# Designing a minibinder against the nucleoside-triphosphatase PERMA_0014

The target is the bacterial nucleoside-triphosphatase PERMA_0014.

Target sequence: MKILITGRPGIGKTTVIKKVIQKISDNVCGFYTEDYRDSKGKRKGFRIFTTEGKTEILADKELVSKYRVGSYGVNLEGFERSVIPLLERCLEDKNRIIVIDEIGKMELFSGKFVDIVKDIFEDENRTVIATIPLKDVHPVLRWIKDLPDSVVINISLKNRDLIPDRIVEMVQRSSSQRFDKS

Starting binder sequence: MSELDIQILANVKLYLEAVAAGDVDRTEATQDKIYEIIAEKMGDPLMADPEFVDYLEDYIDLYKKM

Modelled complex:
Amino acid sequence: MKILITGRPGIGKTTVIKKVIQKISDNVCGFYTEDYRDSKGKRKGFRIFTTEGKTEILADKELVSKYRVGSYGVNLEGFERSVIPLLERCLEDKNRIIVIDEIGKMELFSGKFVDIVKDIFEDENRTVIATIPLKDVHPVLRWIKDLPDSVVINISLKNRDLIPDRIVEMVQRSSSQRFDKS
Amino acid sequence: MSELDIQILANVKLYLEAVAAGDVDRTEATQDKIYEIIAEKMGDPLMADPEFVDYLEDYIDLYKKM
């Protein structure tokens, strides 16, 4: 089962995926992103946090890069070094639930990331929990949404507090169905 | 200050009033409206996710100084 969490910017997609990770805590493999702020409280950049306890800058307003999303320079080389080998290890361990926050515009500058995302989503037996942008900013996003085992969940202010428990239930039902064929 | 800036600030006022009232429906509706006007002003329907939050926070700061 592929669970794709979407919603408008700032709605709390990262908060939802972090709550799901905490509730299923064991056997998760991947990364999430968080912003960081300057001394005036203005958003300055974004960091990656891996399930292996590592951190890396994803993007920063002061980073000089040919890869940009608006005012943010993307640390593409650092992203790839931190994430590509990690996701390869996640995919090799078939007992792991793969978590990706986010399959978004900054990350999709990486052709290597596009390729590993395709490999992960092509694994029919893999549970994946990912966040995606509200808009289709790359062809791969339509492709993953159109997969027969993909479920898109749009979060809003009304439902976002209920969605973590629903996702945990969906993941648990999927695991029970696999074991029914012993 | 542009006409779109004026419209955004008017909706920021409504957003802040809805938040203070605990009115989830009006909060969501005003956020959606602000998103639409910011997208129109930027002239780019592919406006990146992170920049909406930055622009929203800047307009809130501007409103509070008025």
């Amino acid at each position: 089962m592929k669970i794709l969490i979407t919603g408008r910017p700032g709605i709390g997609k990262t908060t939802v995926i972090k709550k799901v990770i905490q509730k299923i805590s064991d056997n998760v493999c991947g990364f999430y992103t968080e912003d960081y702020r300057d001394s005036k409280g203005k958003r300055k950049g974004f960091r990656i946090f891996t399930t292996e306890g590592k951190t890396e800058i994803l993007a920063d307003k002061e980073l000089v890069s040919k890869y940009r999303v608006g005012s943010y320079g993307v640390n593409l080389e650092g992203f790839e070094r931190s994430v590509i080998p990690l996701l390869e290890r996640c995919l090799e361990d078939k007992n792991r639930i793969i978590v990706i926050d986010e399959i978004g515009k900054m990350e999709l500058f990486s052709g290597k990331f596009v390729d590993i995302v395709k490999d992960i989503f092509e694994d029919e037996n893999r549970t994946v929990i990912a966040t995606i942008p509200l808009k289709d900013v790359h062809p791969v996003l339509r492709w993953i949404k159109d997969l027969p085992d993909s479920v898109v969940i749009n979060i809003s202010l009304k439902n976002r507090d209920l969605i973590p428990d629903r996702i945990v239930e969906m993941v648990q039902r999927s695991s029970s169905q696999r074991f029914d064929k012993s | 200050m542009s006409e779109l800036d004026i419209q955004i600030l008017a909706n920021v006022k409504l957003y802040l009033e809805a938040v203070a009232a605990g009115d989830v429906d009006r909060t969501e509706a005003t956020q959606d409206k602000i998103y639409e006007i910011i997208a129109e002003k930027m002239g780019d329907p592919l406006m990146a996710d992170p920049e909406f939050v930055d622009y929203l926070e800047d307009y809130i700061d501007l409103y509070k100084k008025m």

All structures and binding effects here are model predictions, and experiments might show something different.

1. With the starting binder as the working design, what does D49Y do? Computed binding goes down sharply. In helix 3, binder D49 rests against target P9 and forms a salt bridge with target K13, despite the like charge of target E102 nearby. The candidate has no reliable pose, so lost charge and added bulk are both possible causes.

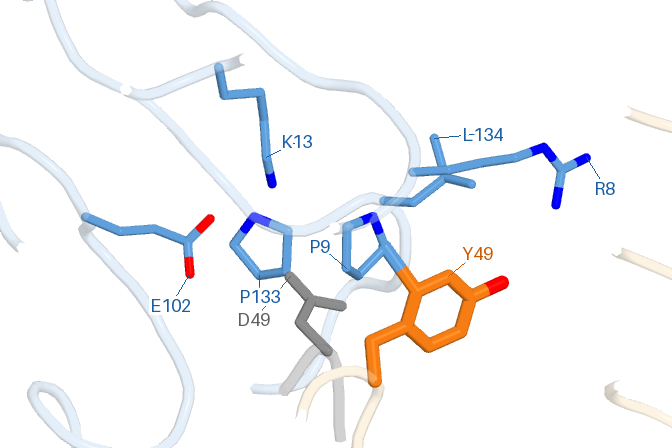
D49Y is shown with the old side chain in gray, the new one in orange, and target R8, P9, K13, E102, P133 and L134 in blue. Each close-up shows one of several predicted models, with close polar atoms joined by dashes; some don't hold up in repeat predictions, and the text doesn't count them.

2. How do D54N and D61P fare together? The candidate is expected to be a much weaker binder. Binder D54 pairs with target R43 and K61 and hydrogen-bonds to target Y72, while binder D61 pairs with target K42. After the edits, the binder cannot be placed with confidence. Two charges are gone and proline may disrupt helix 3, but these effects cannot be separated.

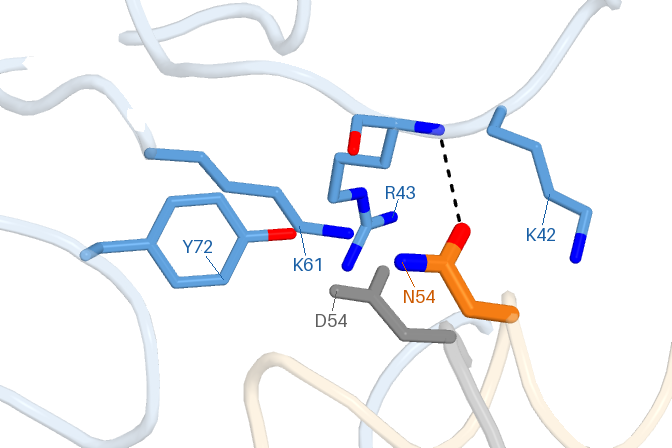
D54N is shown with target K42, R43, K61 and Y72.

3. What follows from E28T in helix 2? The modelled interface deteriorates badly. Binder E28 forms a salt bridge with target R8 and a hydrogen bond to the backbone of target L157. No dependable pose emerges with threonine, which is uncharged and probably too short to link those partners.

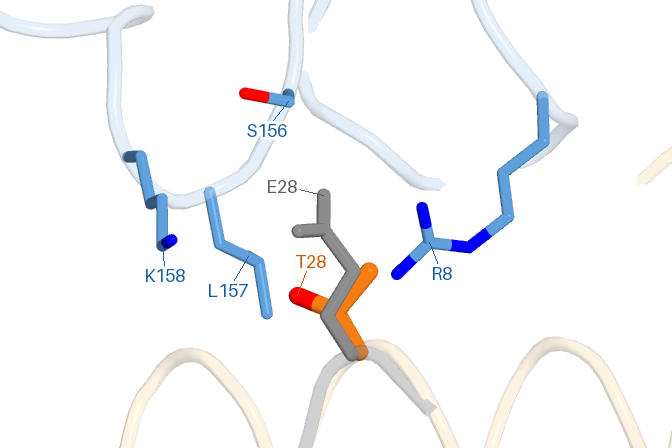
E28T is laid onto the earlier design's pose, beside target R8, S156, L157 and K158.

4. What if D25Q is combined with Y35R? Computed binding falls steeply. Binder D25 pairs with target K158, whereas glutamine finds no lasting partner. Further along helix 2, binder Y35 lies against target P9 and K135. Arginine keeps only the K135 contact and brings two positive charges together. Either edit could be responsible.

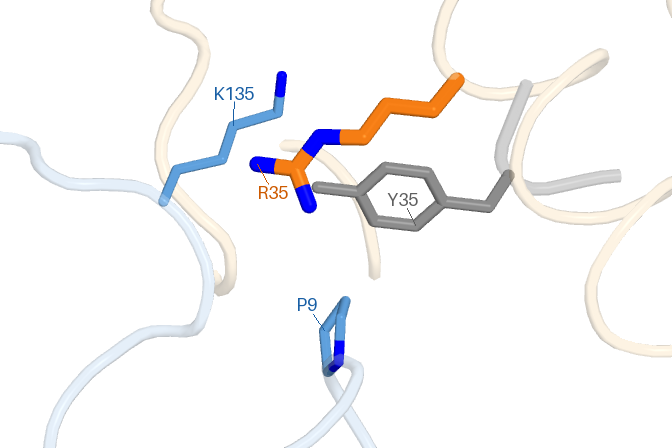
Y35R is shown with target P9 and K135.

5. How does Y35K behave alone? The candidate is expected to be a weaker binder. Lysine gives up the tyrosine's packing against target P9 and K135 and sets a like charge near the latter. Elsewhere, binder D49 loses its salt bridge to target K13. An aromatic ring plausibly suits this proline and lysine surface better than a flexible cation does.

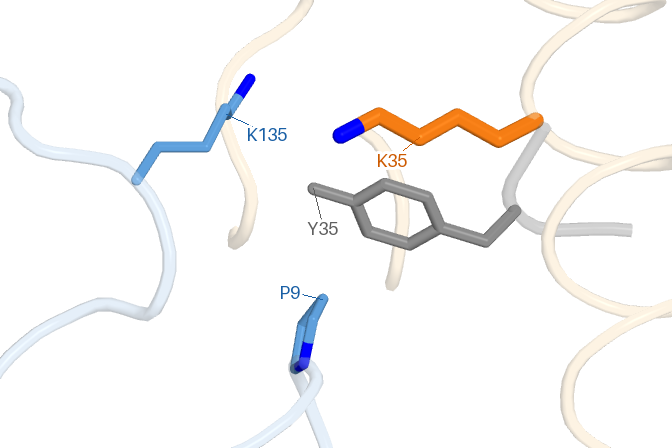
Y35K appears beside target P9 and K135.

6. What does D5E do in helix 1? Computed binding goes up, and this candidate becomes the working design. Neither side chain touches the target consistently. Elsewhere, binder L46 gains packing against target K135, and binder D54 loses its packing against target R43. These distant changes do not clearly explain the gain.

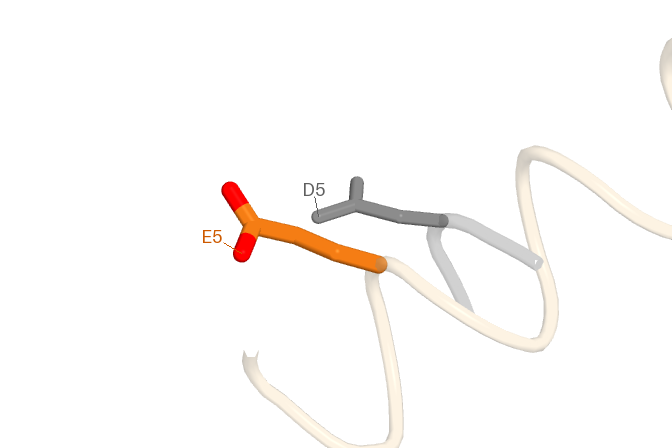
D5E is shown with no target residue close enough to draw.

7. What is the effect of D32G? The modelled interface deteriorates. Binder D32, one helical turn from E28, makes another salt bridge to target R8, and glycine has no side chain to replace it. Binder Q31 also loses a hydrogen bond to the backbone of target P9. The missing charge probably matters, and glycine may also loosen helix 2.

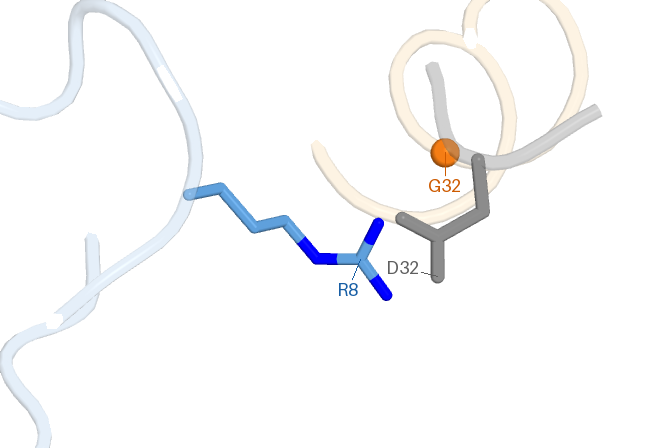
D32G is shown with target R8.

8. How does a candidate carrying T27P and E28K compare? It is expected to be a far weaker binder. Proline loses the threonine's contact with target L157, and lysine only grazes target R8, the glutamate's salt-bridge partner. The binder shifts, and its V24 and D25 lose their hold on the target's L157–K158 loop. Charge reversal and a proline within a helix are both plausible causes.

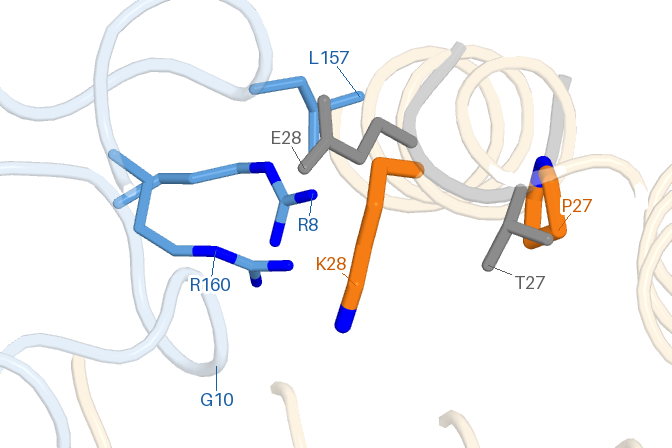
E28K and T27P are shown with the old binder laid onto the new pose, near target R8, G10, L157 and R160.

9. What happens with E57D? Computed binding goes down. Binder E57 reaches from helix 3 to form a salt bridge with target R37, which aspartate hardly contacts. Binder P50 gains packing against target M106, while binder L46 loses it against target K135. Since the charge is unchanged, side-chain length appears to matter here.

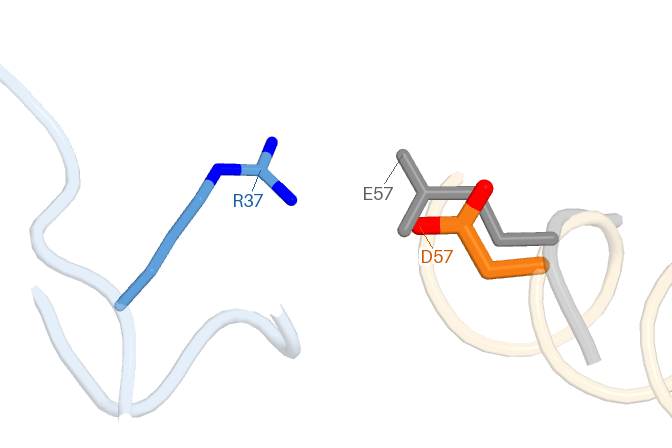
E57D is drawn with target R37.

10. What does Y35R do on its own? The modelled interface deteriorates markedly, so this edit is harmful even without D25Q. Arginine again stays against target K135 but leaves target P9, and binder L46 loses its contacts with target K105 and K135. Together with Y35K, this suggests that a cation is a poor substitute for the ring.

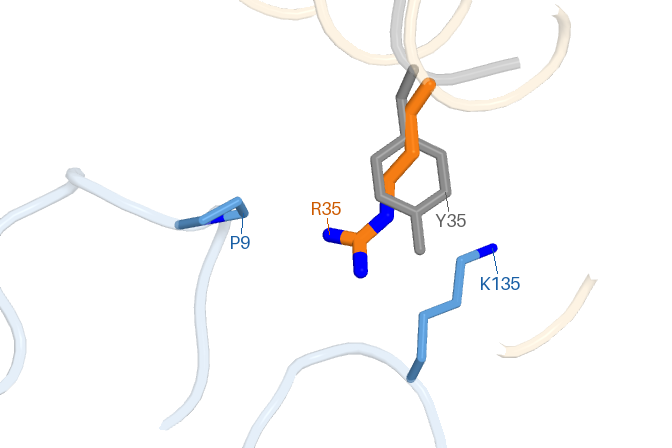
The single edit Y35R is drawn with target P9 and K135.

11. How does D25L fare? The candidate is expected to bind more weakly. The salt bridge from binder D25 to target K158 disappears, and leucine makes no stable contact in its place. Glutamine also fails to engage the target from here, which suggests that this contact depends on negative charge.

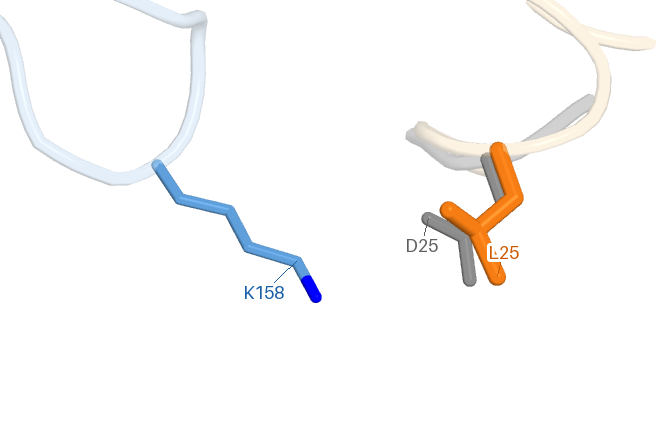
D25L is shown beside target K158.

12. What comes of pairing T27Q with E57L? Computed binding drops a long way. In the working design, binder T27 leans on target L157 and binder E57 pairs with target R37, but the candidate has no trustworthy pose. Leucine cannot form that salt bridge, although the edit at position 27 may share the blame.

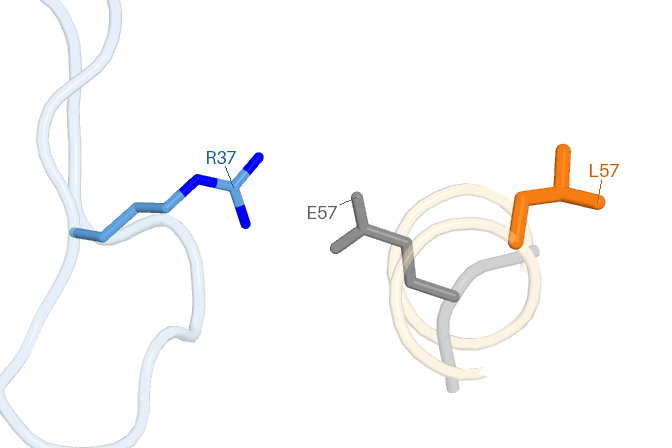
E57L is laid onto the earlier design's pose, with target R37.

13. And what about E57F alone? The modelled interface deteriorates severely, leaving the binder's placement uncertain. Aromatic rings can stack against arginine, but nothing here suggests that phenylalanine makes up for the salt bridge to target R37. Taken together, the variants at binder position 57 point to a need for both negative charge and reach.

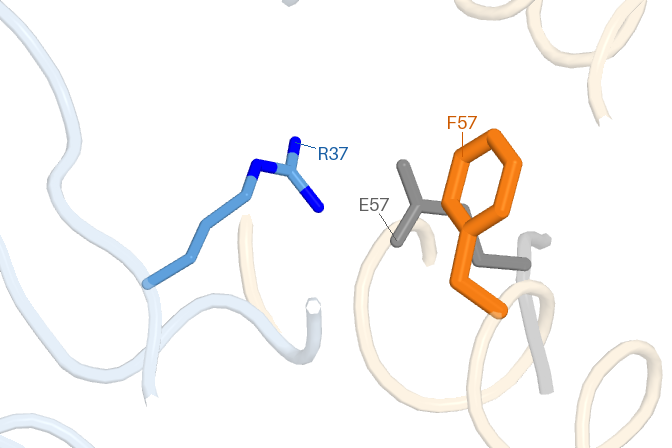
E57F appears with target R37.

14. What does P45R do in the loop between helices 2 and 3? The candidate is expected to be a much weaker binder. Binder P45 only brushes target K135, and arginine only brushes target K105. Yet the pose moves, and binder E28 loses its salt bridge to target R8, although binder Q31 and Y35 gain contacts with that arginine. Proline may hold the loop in shape, or a cation may be unwelcome near the target's lysines.

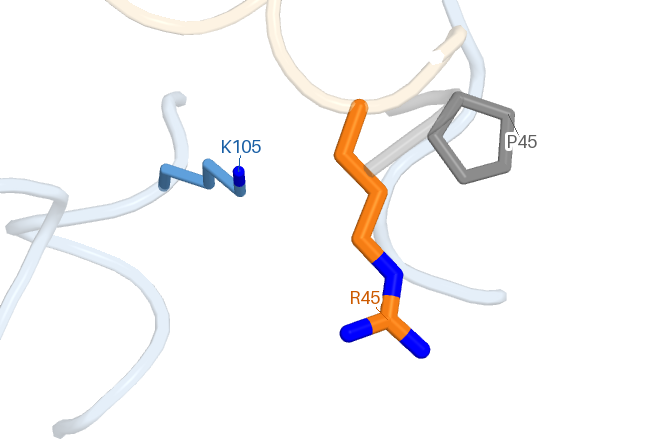
P45R is shown with target K105.

15. How do L46N and F52L work together? The modelled interface improves, and both edits join the working design. Binder residue 46 keeps its backbone hydrogen bond to target K105 but stops packing against target K135, while the smaller residue 52 largely withdraws from target P9. In exchange, binder E28 packs against target L157, binder Y35 hydrogen-bonds to the backbone of target P9, and the backbone of binder P45 bonds to target K135. The neighbouring residues may settle more favorably, but neither edit can be credited alone.

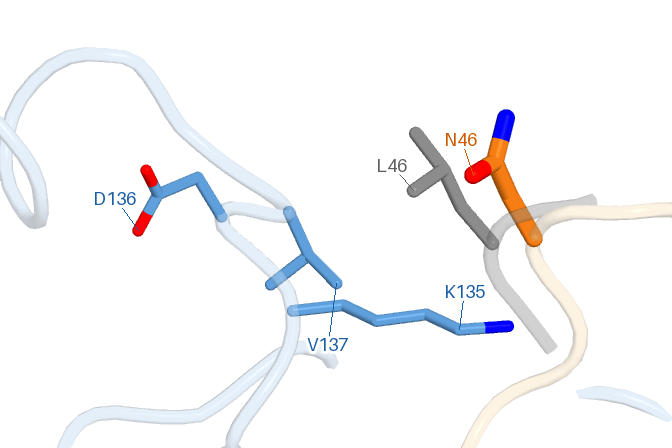
L46N is drawn with target K135, D136 and V137.

16. What results from V24D, M47I and P50A together? Computed binding rises, and the working design takes on all three. Binder D24 lies against target L157 and K158 as valine did, and binder A50 keeps the proline's contact with target F46. Isoleucine gives up the methionine's faint contact with target K135. An extra acid near target K158 could help, but no new salt bridge appears, and the contacts leave the gain unexplained.

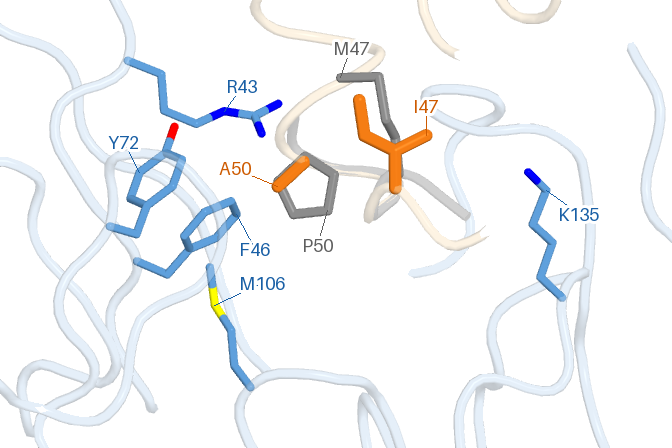
P50A and M47I are shown with target R43, F46, Y72, M106 and K135.

17. What is the effect of E28N? Computed binding goes down greatly. Asparagine still touches target R8 and makes a backbone hydrogen bond to it, but the salt bridge and the contacts with target L157 are gone. Binder D49 also loses its pairing with target K13. As with threonine and lysine, the likely problem is the absence of a long, acidic side chain.

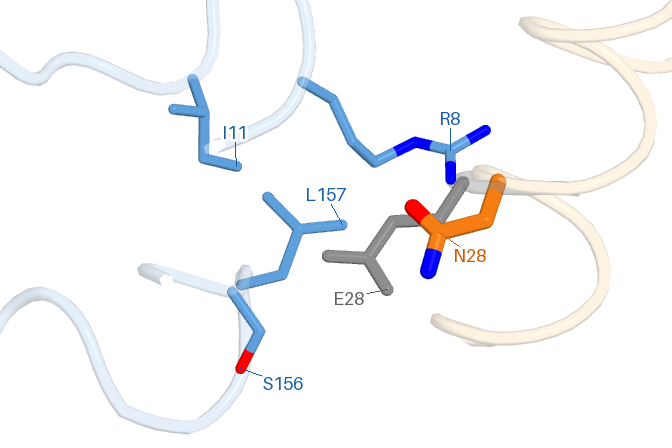
E28N is shown with target R8, I11, S156 and L157.

The best design overall is candidate 16, which carries D5E, V24D, L46N, M47I, P50A and F52L. Its interface is modelled with confidence, and it is expected to be a much stronger binder than the starting design.

Final binder sequence: MSELEIQILANVKLYLEAVAAGDDDRTEATQDKIYEIIAEKMGDPNIADAELVDYLEDYIDLYKKM

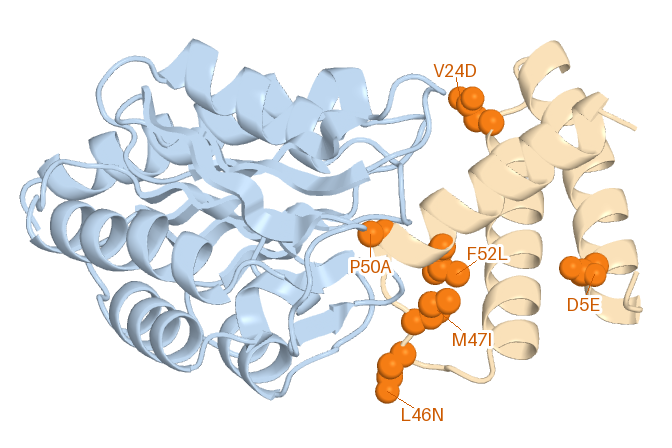
The final complex is shown with the target in pale blue, the binder in pale orange, and side chains that differ from the start as orange spheres.

The predictions favor a binder that meets this target's arginines and lysines with well-placed acids. On helix 2, that means D25 for target K158, and E28 and D32 for target R8, with the glutamate also reaching the backbone of target L157. On helix 3, it means D49 for target K13 and a full-length glutamate at 57 for target R37. Binder D54 pairs with target R43 and K61, and binder D58 and D61 with target K42, though none of these acids is tested alone.

Between the charged patches, the predictions favor tyrosine at binder position 35, against target P9, and proline at binder position 45. Positions 24, 46, 47, 50 and 52 accept changes in the combinations tried, including smaller side chains at 50 and 52. The edits to avoid are those that remove or shorten a salt-bridging acid or put a positive charge at binder position 28, 35 or 45. Glycine at 32 is also disfavored, and prolines at 27 and 61 are suspect, although they appear only alongside other edits.